The target is a 4'-phosphopantetheinyl transferase domain-containing protein from Micrococcaceae.

Target sequence: MAVHIQSLDPTDSAAVEKIAAELLSPAETLRANTMAPALRLEFLASRLAQRDFAATLLGVPASKLQAAYECPDCGSGPDIAHGRPGYLLDGGPAPLALSASRSSGWVLFAAVVHPEPGLRVGADLENAAGTEFTGFDDVALTVRERRHLDALDPAGRAQERARLWARKEAWLKMTGEGLRVAPDSLDVLDRAGLWDLELPSSAGGRDLPAGLLAALAISAR

Starting binder sequence: MDGLTDYENAKIIFNNMESLAKAFPTKESAIAYVEAEINRYVKDERARKFLLKQFRSYVYAHDPQ

Structure prediction before any mutation:
Amino acid sequence: MAVHIQSLDPTDSAAVEKIAAELLSPAETLRANTMAPALRLEFLASRLAQRDFAATLLGVPASKLQAAYECPDCGSGPDIAHGRPGYLLDGGPAPLALSASRSSGWVLFAAVVHPEPGLRVGADLENAAGTEFTGFDDVALTVRERRHLDALDPAGRAQERARLWARKEAWLKMTGEGLRVAPDSLDVLDRAGLWDLELPSSAGGRDLPAGLLAALAISAR
Amino acid sequence: MDGLTDYENAKIIFNNMESLAKAFPTKESAIAYVEAEINRYVKDERARKFLLKQFRSYVYAHDPQ
Repeated sequence: MAVHIQSLDPTDSAAVEKIAAELLSPAETLRANTMAPALRLEFLASRLAQRDFAATLLGVPASKLQAAYECPDCGSGPDIAHGRPGYLLDGGPAPLALSASRSSGWVLFAAVVHPEPGLRVGADLENAAGTEFTGFDDVALTVRERRHLDALDPAGRAQERARLWARKEAWLKMTGEGLRVAPDSLDVLDRAGLWDLELPSSAGGRDLPAGLLAALAISAR
Repeated sequence: MDGLTDYENAKIIFNNMESLAKAFPTKESAIAYVEAEINRYVKDERARKFLLKQFRSYVYAHDPQ
């Protein structure tokens, strides 16, 4: 599995706009145009970074990939700009299982090149502050997971809570089930094909924010 | 929802996301409605952000937007 993390804060916003106009699909462009300017720029940067990651792994020019997303409710193909990321290459599905996640101005990509049929991946990037509120445990955690947190030193509970959530998100992205599975019914303490990803302290000459953490999931064969 | 805690209101919204997503002609109108409900019934700002993020994620099939 290949993994990449990068900042979405562009050094040259005009270059992002120009390159996005050349490379992104009409569907991606239309969706970007529904966003506030700062969010739009981050979206464009993320989709360009995703394309570059895929192109590098496949050994092809970025311009040869045609974005083709999959949504269980809306369908799949070049007209879809949301859901599970994917690409067409040479008239057919590119041999790539890909997942993306954004948090705190950063994006995480995970992929398998030439995956066995039906193999899926999930990646999730979270900021630990996002799960620090009263009532989170009752909404999102199983009874066994709550007991696990209660057994930890209090100082470690906030970070472990966020790690459990990132695992659930990565798993549900991998399966495609989303919130159709209640998170408090999904136990992630010792699940095969699911693990915490250790993040570097910096990437591309920029420090990652404190509190970022990630999880990866891969389907069984 | 009147007289319920933030926790109880959050759980109601969370458990009804599928029905709420399907009740509107567009994804944007569903999101606008759910955001208004979250802001009305949930006071904790982090809980609000979490719930809205989960609803957007559901509506856009875990797209990293």

All structures and changes in binding described here are computational predictions, not laboratory measurements.

## Lys27 to asparagine

If we introduce asparagine in place of the binder's Lys27, we see looser predicted binding. The lysine, in helix 2, rests against target His82, which a shorter side chain may fail to reach. The mutant cannot be placed reliably on the target, so this explanation is tentative.

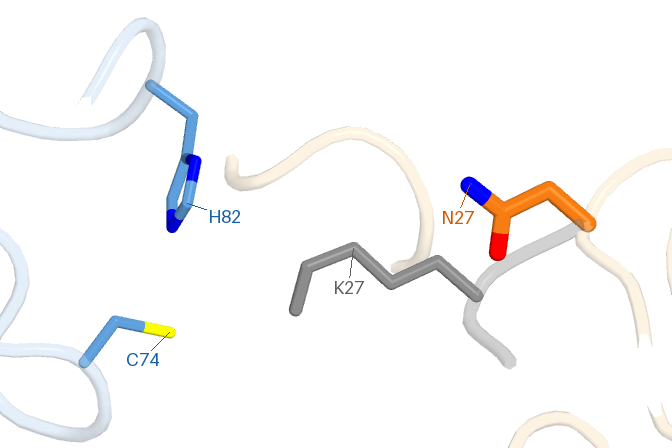
Asparagine (orange) in place of binder Lys27 (gray), with target Cys74 and His82 in blue. In every panel, a dashed line is a polar contact in that particular model; the text follows the consensus of the predictions, so the two can differ.

## Phe50 to serine

Serine in place of Phe50 is predicted to be a large regression from the running best, still the starting design. This helix 3 phenylalanine sits against an aromatic cluster of target Phe133, Phe136 and Trp165. A small, polar serine probably leaves that surface uncovered, although the mutant's own contacts are uncertain.

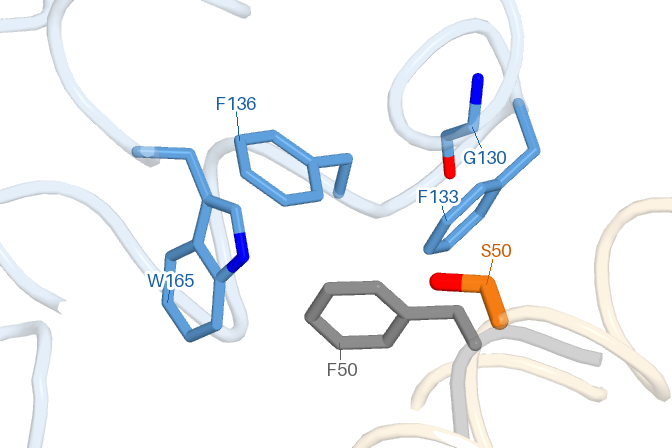
Serine in place of Phe50, overlaid on the earlier pose, with target Phe133, Phe136 and Trp165.

## Phe14 to aspartate

For the mutant with aspartate in place of Phe14, predicted binding strength stays about level. From helix 1, the phenylalanine contacts target Val139, Leu179 and Pro183, whereas aspartate only grazes Pro183. The contacts do not explain why losing this hydrophobic packing costs so little. Phe14 is retained.

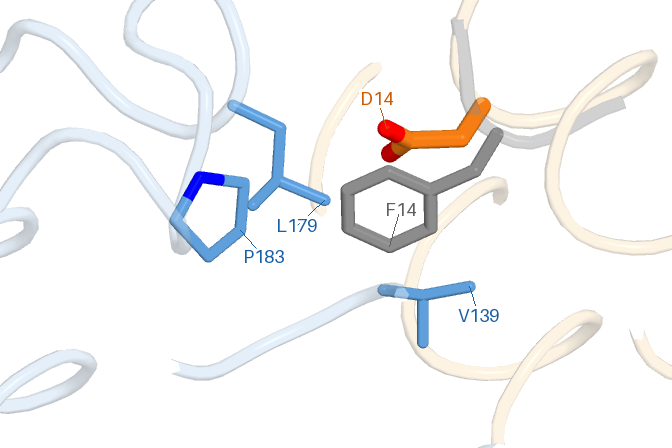
Aspartate in place of Phe14, with target Val139, Leu179 and Pro183.

## Phe50 to valine

With valine in place of Phe50, the binder is expected to bind far worse. No dependable arrangement emerges to show what becomes of the contacts with target Phe133, Phe136 and Trp165. Since valine and serine both fare badly, hydrophobicity alone seems insufficient, and the site probably needs a large or aromatic side chain.

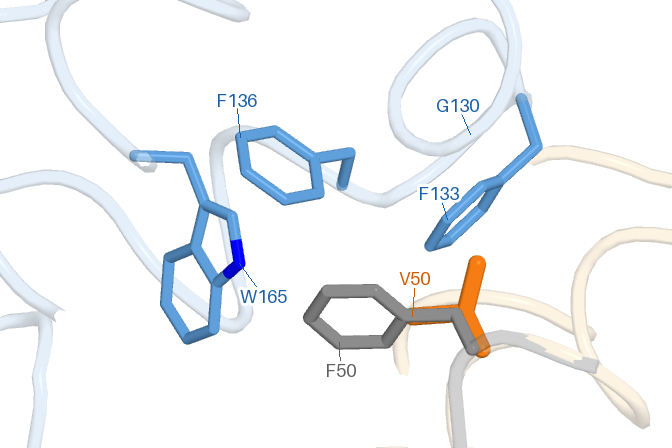
Valine in place of Phe50, overlaid on the earlier pose, with target Phe133, Phe136 and Trp165.

## Gln54 to phenylalanine

If we put phenylalanine in place of Gln54, modelled binding becomes much looser. The glutamine lies one turn along helix 3 from Phe50 and leans on target Trp165. The mutant's placement is unresolved, but a rigid, nonpolar ring may be a poor fit where a flexible, polar amide sits.

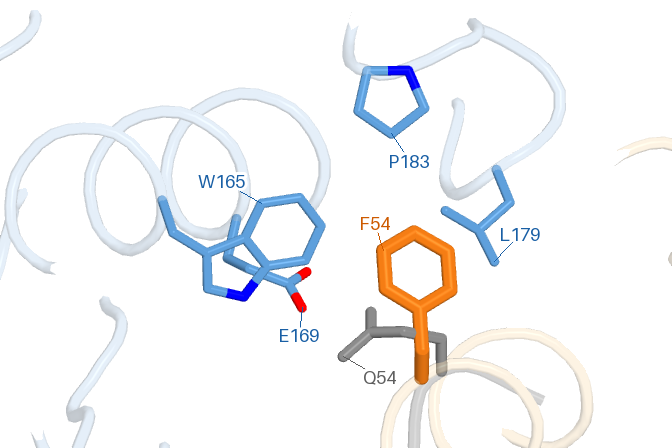
Phenylalanine in place of Gln54, overlaid on the earlier pose, with target Trp165, Glu169, Leu179 and Pro183.

## Lys11 to alanine

Alanine in place of Lys11 is a predicted improvement on the running best and is carried forward. The helix 1 lysine only brushes target Asp138, Val139 and Asp184, forming no salt bridge, and alanine keeps a light touch on Val139. Elsewhere, binder Asp63 loses its hydrogen bond to the backbone of target Gly83. No new contact accounts for the gain, which may come from removing a long side chain that contributes little.

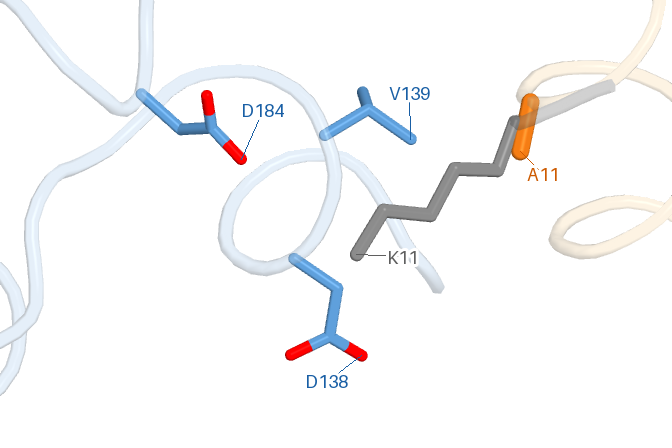
Alanine in place of Lys11, with target Asp138, Val139 and Asp184.

## Tyr7 to arginine

For the mutant with arginine in place of Tyr7, computed binding strength roughly matches that of the new running best. The helix 1 tyrosine lies against target Gly135, Asp138 and Val139. Arginine gives up Val139 but forms a salt bridge with Asp138. Binder Glu28 also meets target Thr34, and binder His62 gains hydrogen bonds to target Glu169 and the Leu179 backbone. These additions bring no clear advantage, and the mutation is not kept.

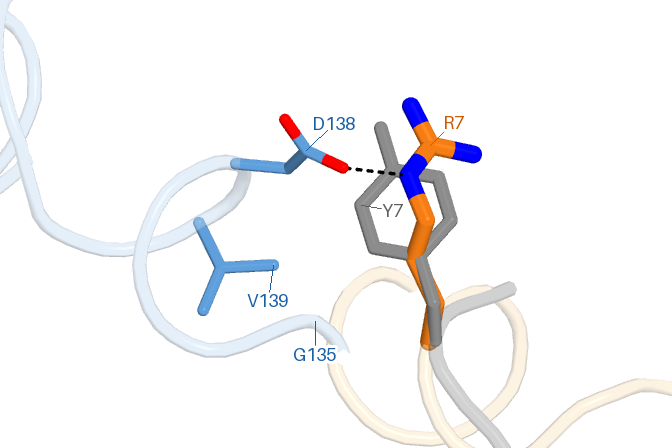
Arginine in place of Tyr7, with target Gly135, Asp138 and Val139.

## Tyr7 to serine

With serine in place of Tyr7, the binder is expected to bind better, and this mutant becomes the running best. The ring's packing against target Gly135, Asp138 and Val139 gives way to a hydrogen bond with Asp138, while binder Asp63 regains its bond to the target Gly83 backbone. Arginine also engages Asp138, without benefit, so serine's small size may be what matters.

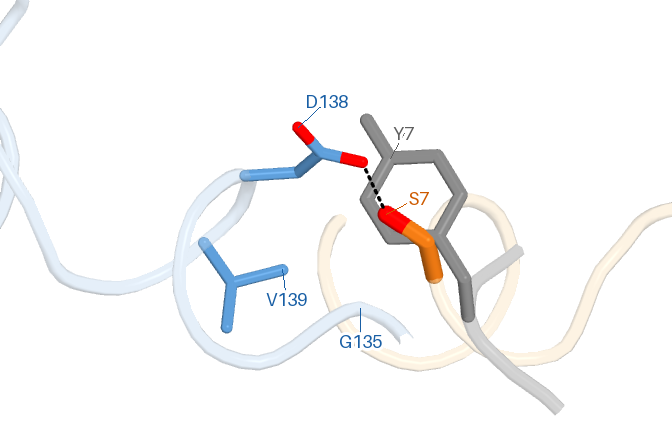
Serine in place of Tyr7, with target Gly135, Asp138 and Val139.

## Asp63 to glutamate

If we introduce glutamate in place of Asp63, predicted binding loosens. At this position in the binder's C-terminal loop, either acid forms salt bridges with target Arg31 and Arg47 and a hydrogen bond to the Gly83 backbone. Glutamate, however, loses a backbone hydrogen bond to Arg31 and the packing against target His82 and Gly83. The charge is unchanged, which suggests that the extra methylene prevents the loop from seating closely.

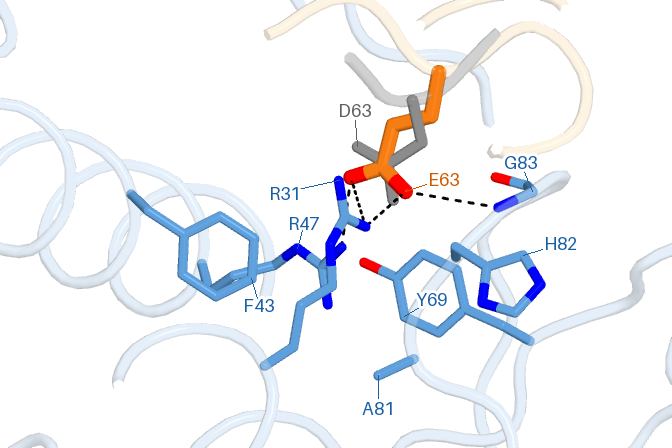
Glutamate in place of Asp63, with target residues including Arg31, Arg47, His82 and Gly83.

## Asp44 to phenylalanine

Phenylalanine in place of Asp44 gives a large computed regression from the running best. The aspartate, in the loop before helix 3, makes only glancing contact with target Phe133, and the mutant has no trustworthy placement, so contacts leave the loss unexplained. Aspartates often stabilize the start of a helix, and the cost may lie in the binder's own fold.

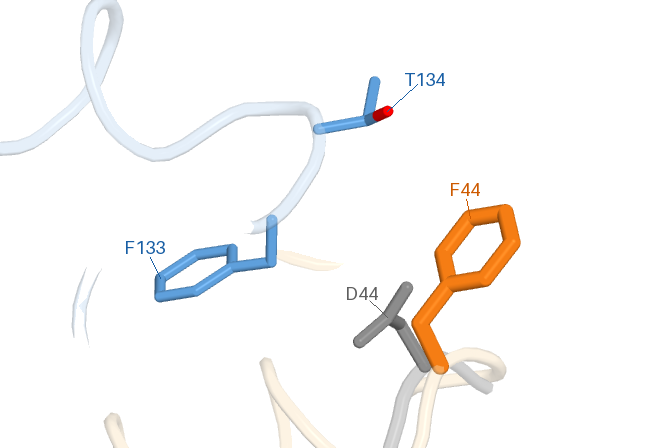
Phenylalanine in place of Asp44, overlaid on the earlier pose, with target Phe133 and Thr134.

## Ala47 to isoleucine

For the mutant with isoleucine in place of binder Ala47, predicted binding strength falls sharply. Both side chains contact target Phe133 from helix 3, but with isoleucine the binder shifts. Its Ser7 gains packing and a hydrogen bond at the backbone of target Thr134, and its Ala10 reaches Phe133. Meanwhile, binder Phe14 and Met17 leave target Leu179, and binder Arg46 loses its salt bridge with target Glu132. The branched side chain appears too bulky for the original fit.

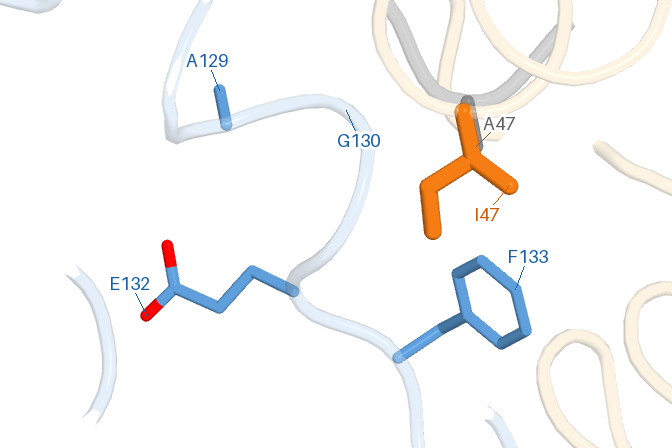
Isoleucine in place of Ala47, with the earlier binder overlaid on the new pose beside target Ala129, Gly130, Glu132 and Phe133.

## Ala61 to asparagine

With asparagine in place of Ala61, the binder is expected to bind about as well as the running best. The alanine, in the loop after helix 3, touches target Cys71, and asparagine extends that contact to Pro72. There seems to be room for the larger, polar group but little reward, and Ala61 stays.

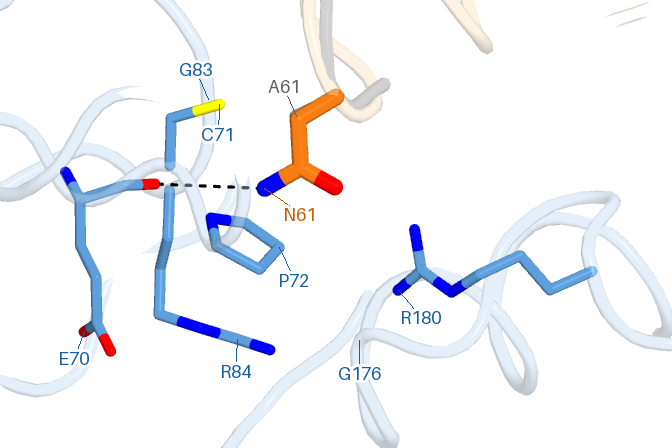
Asparagine in place of Ala61, with target residues including Cys71 and Pro72.

## Tyr58 to leucine

If we put leucine in place of Tyr58, we see tighter predicted binding, and the mutation joins Ser7 and Ala11 in the running best. The helix 3 tyrosine only skims target Leu179 and Arg180, whereas leucine settles against Leu179. Binder Phe14 also gains packing with target Pro183, while binder Gln54 loses its contact with Leu179. A compact aliphatic side chain probably fits this hydrophobic spot better than a long phenol.

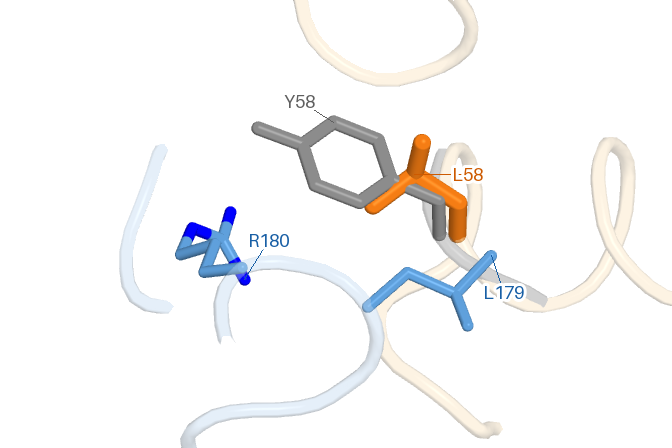
Leucine in place of Tyr58, with target Leu179 and Arg180.

## Gln54 to methionine

Methionine in place of Gln54 is a predicted regression from the running best. In that design, glutamine both rests on target Trp165 and hydrogen-bonds to target Glu169. Methionine touches the same residues but cannot donate the bond. Together with the larger loss for phenylalanine, this suggests that the position favors a slender side chain with a polar tip.

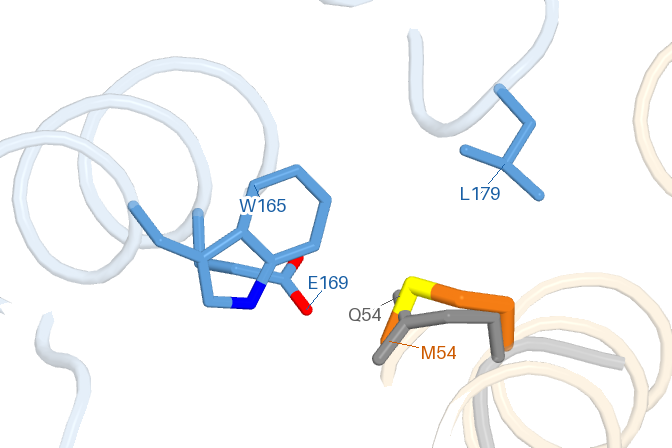
Methionine in place of Gln54, with target Trp165, Glu169 and Leu179.

## Tyr60 to aspartate

For the mutant with aspartate in place of Tyr60, modelled binding strength drops steeply. At the end of helix 3, the tyrosine lies against target Arg31 and His82, and its backbone hydrogen-bonds to that of Gly83. Aspartate trades all of this for a salt bridge with Arg31. Binder Gln54 also loses its bond to target Glu169, and binder His62 its contact with target Lys173. Charge pairing apparently cannot replace the ring's role in seating the helix.

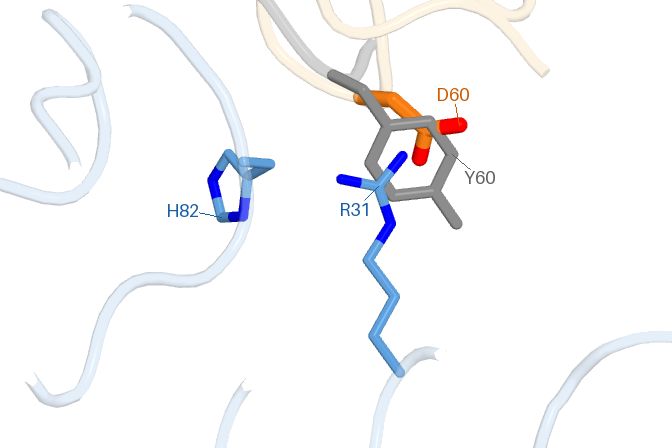
Aspartate in place of Tyr60, with target Arg31 and His82.

## His62 to glycine

With glycine in place of His62, the binder is expected to bind better, and the mutation is kept. The histidine, in the C-terminal loop, contacts target Lys173 and Gly178, while glycine scarcely reaches Lys173. Binder Arg56 also comes close to target Arg31, a potentially repulsive pairing. These changes do not explain the gain, though glycine may let the loop adopt a less strained backbone.

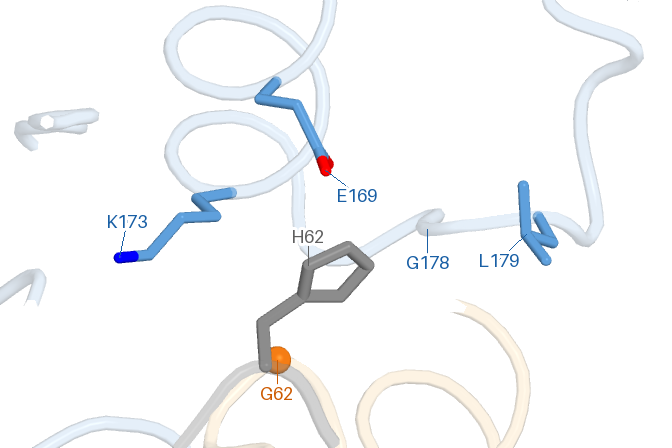
Glycine in place of His62, with target Glu169, Lys173, Gly178 and Leu179.

## The resulting design and the target's preferences

The best design overall carries serine in place of Tyr7, alanine in place of Lys11, leucine in place of Tyr58 and glycine in place of His62. It is predicted to bind far better than the starting design, with a confidently modelled interface.

Final binder sequence: MDGLTDSENAAIIFNNMESLAKAFPTKESAIAYVEAEINRYVKDERARKFLLKQFRSLVYAGDPQ

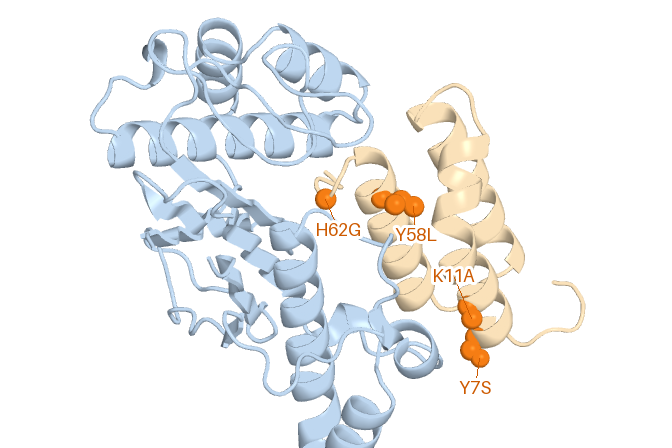
The whole final complex, with the target in pale blue, the binder in pale orange and the side chains that differ from the start as orange spheres.

The predictions favor an interface carried by the binder's helix 3 and the loop after it. The target's cluster of Phe133, Phe136 and Trp165 is best served by a large aromatic residue at binder position 50, with a small alanine nearby at 47. Position 54 favors glutamine, which can hydrogen-bond to target Glu169, and position 58 favors leucine against target Leu179. Tyrosine at 60 covers target Arg31 and His82, and a short acid at 63 pairs with target Arg31 and Arg47. Binder Arg46 and Lys53 add salt bridges to target Glu132 and Glu126, respectively, although no mutant tests them directly.

Small residues are favored at binder positions 7, 11 and 62. In the final complex Ser7 rests on target Thr134, so its earlier hydrogen bond to target Asp138 may be dispensable. Binder positions 14 and 61 tolerate the replacements tried.

The predictions argue against shrinking binder Phe50, adding bulk at Ala47, making Gln54 nonpolar, lengthening Asp63 or exchanging the Tyr60 ring for an acid, even one that gains a salt bridge. They also favor keeping lysine over asparagine at 27 and aspartate over phenylalanine at 44, despite the limited contact these positions make with the target.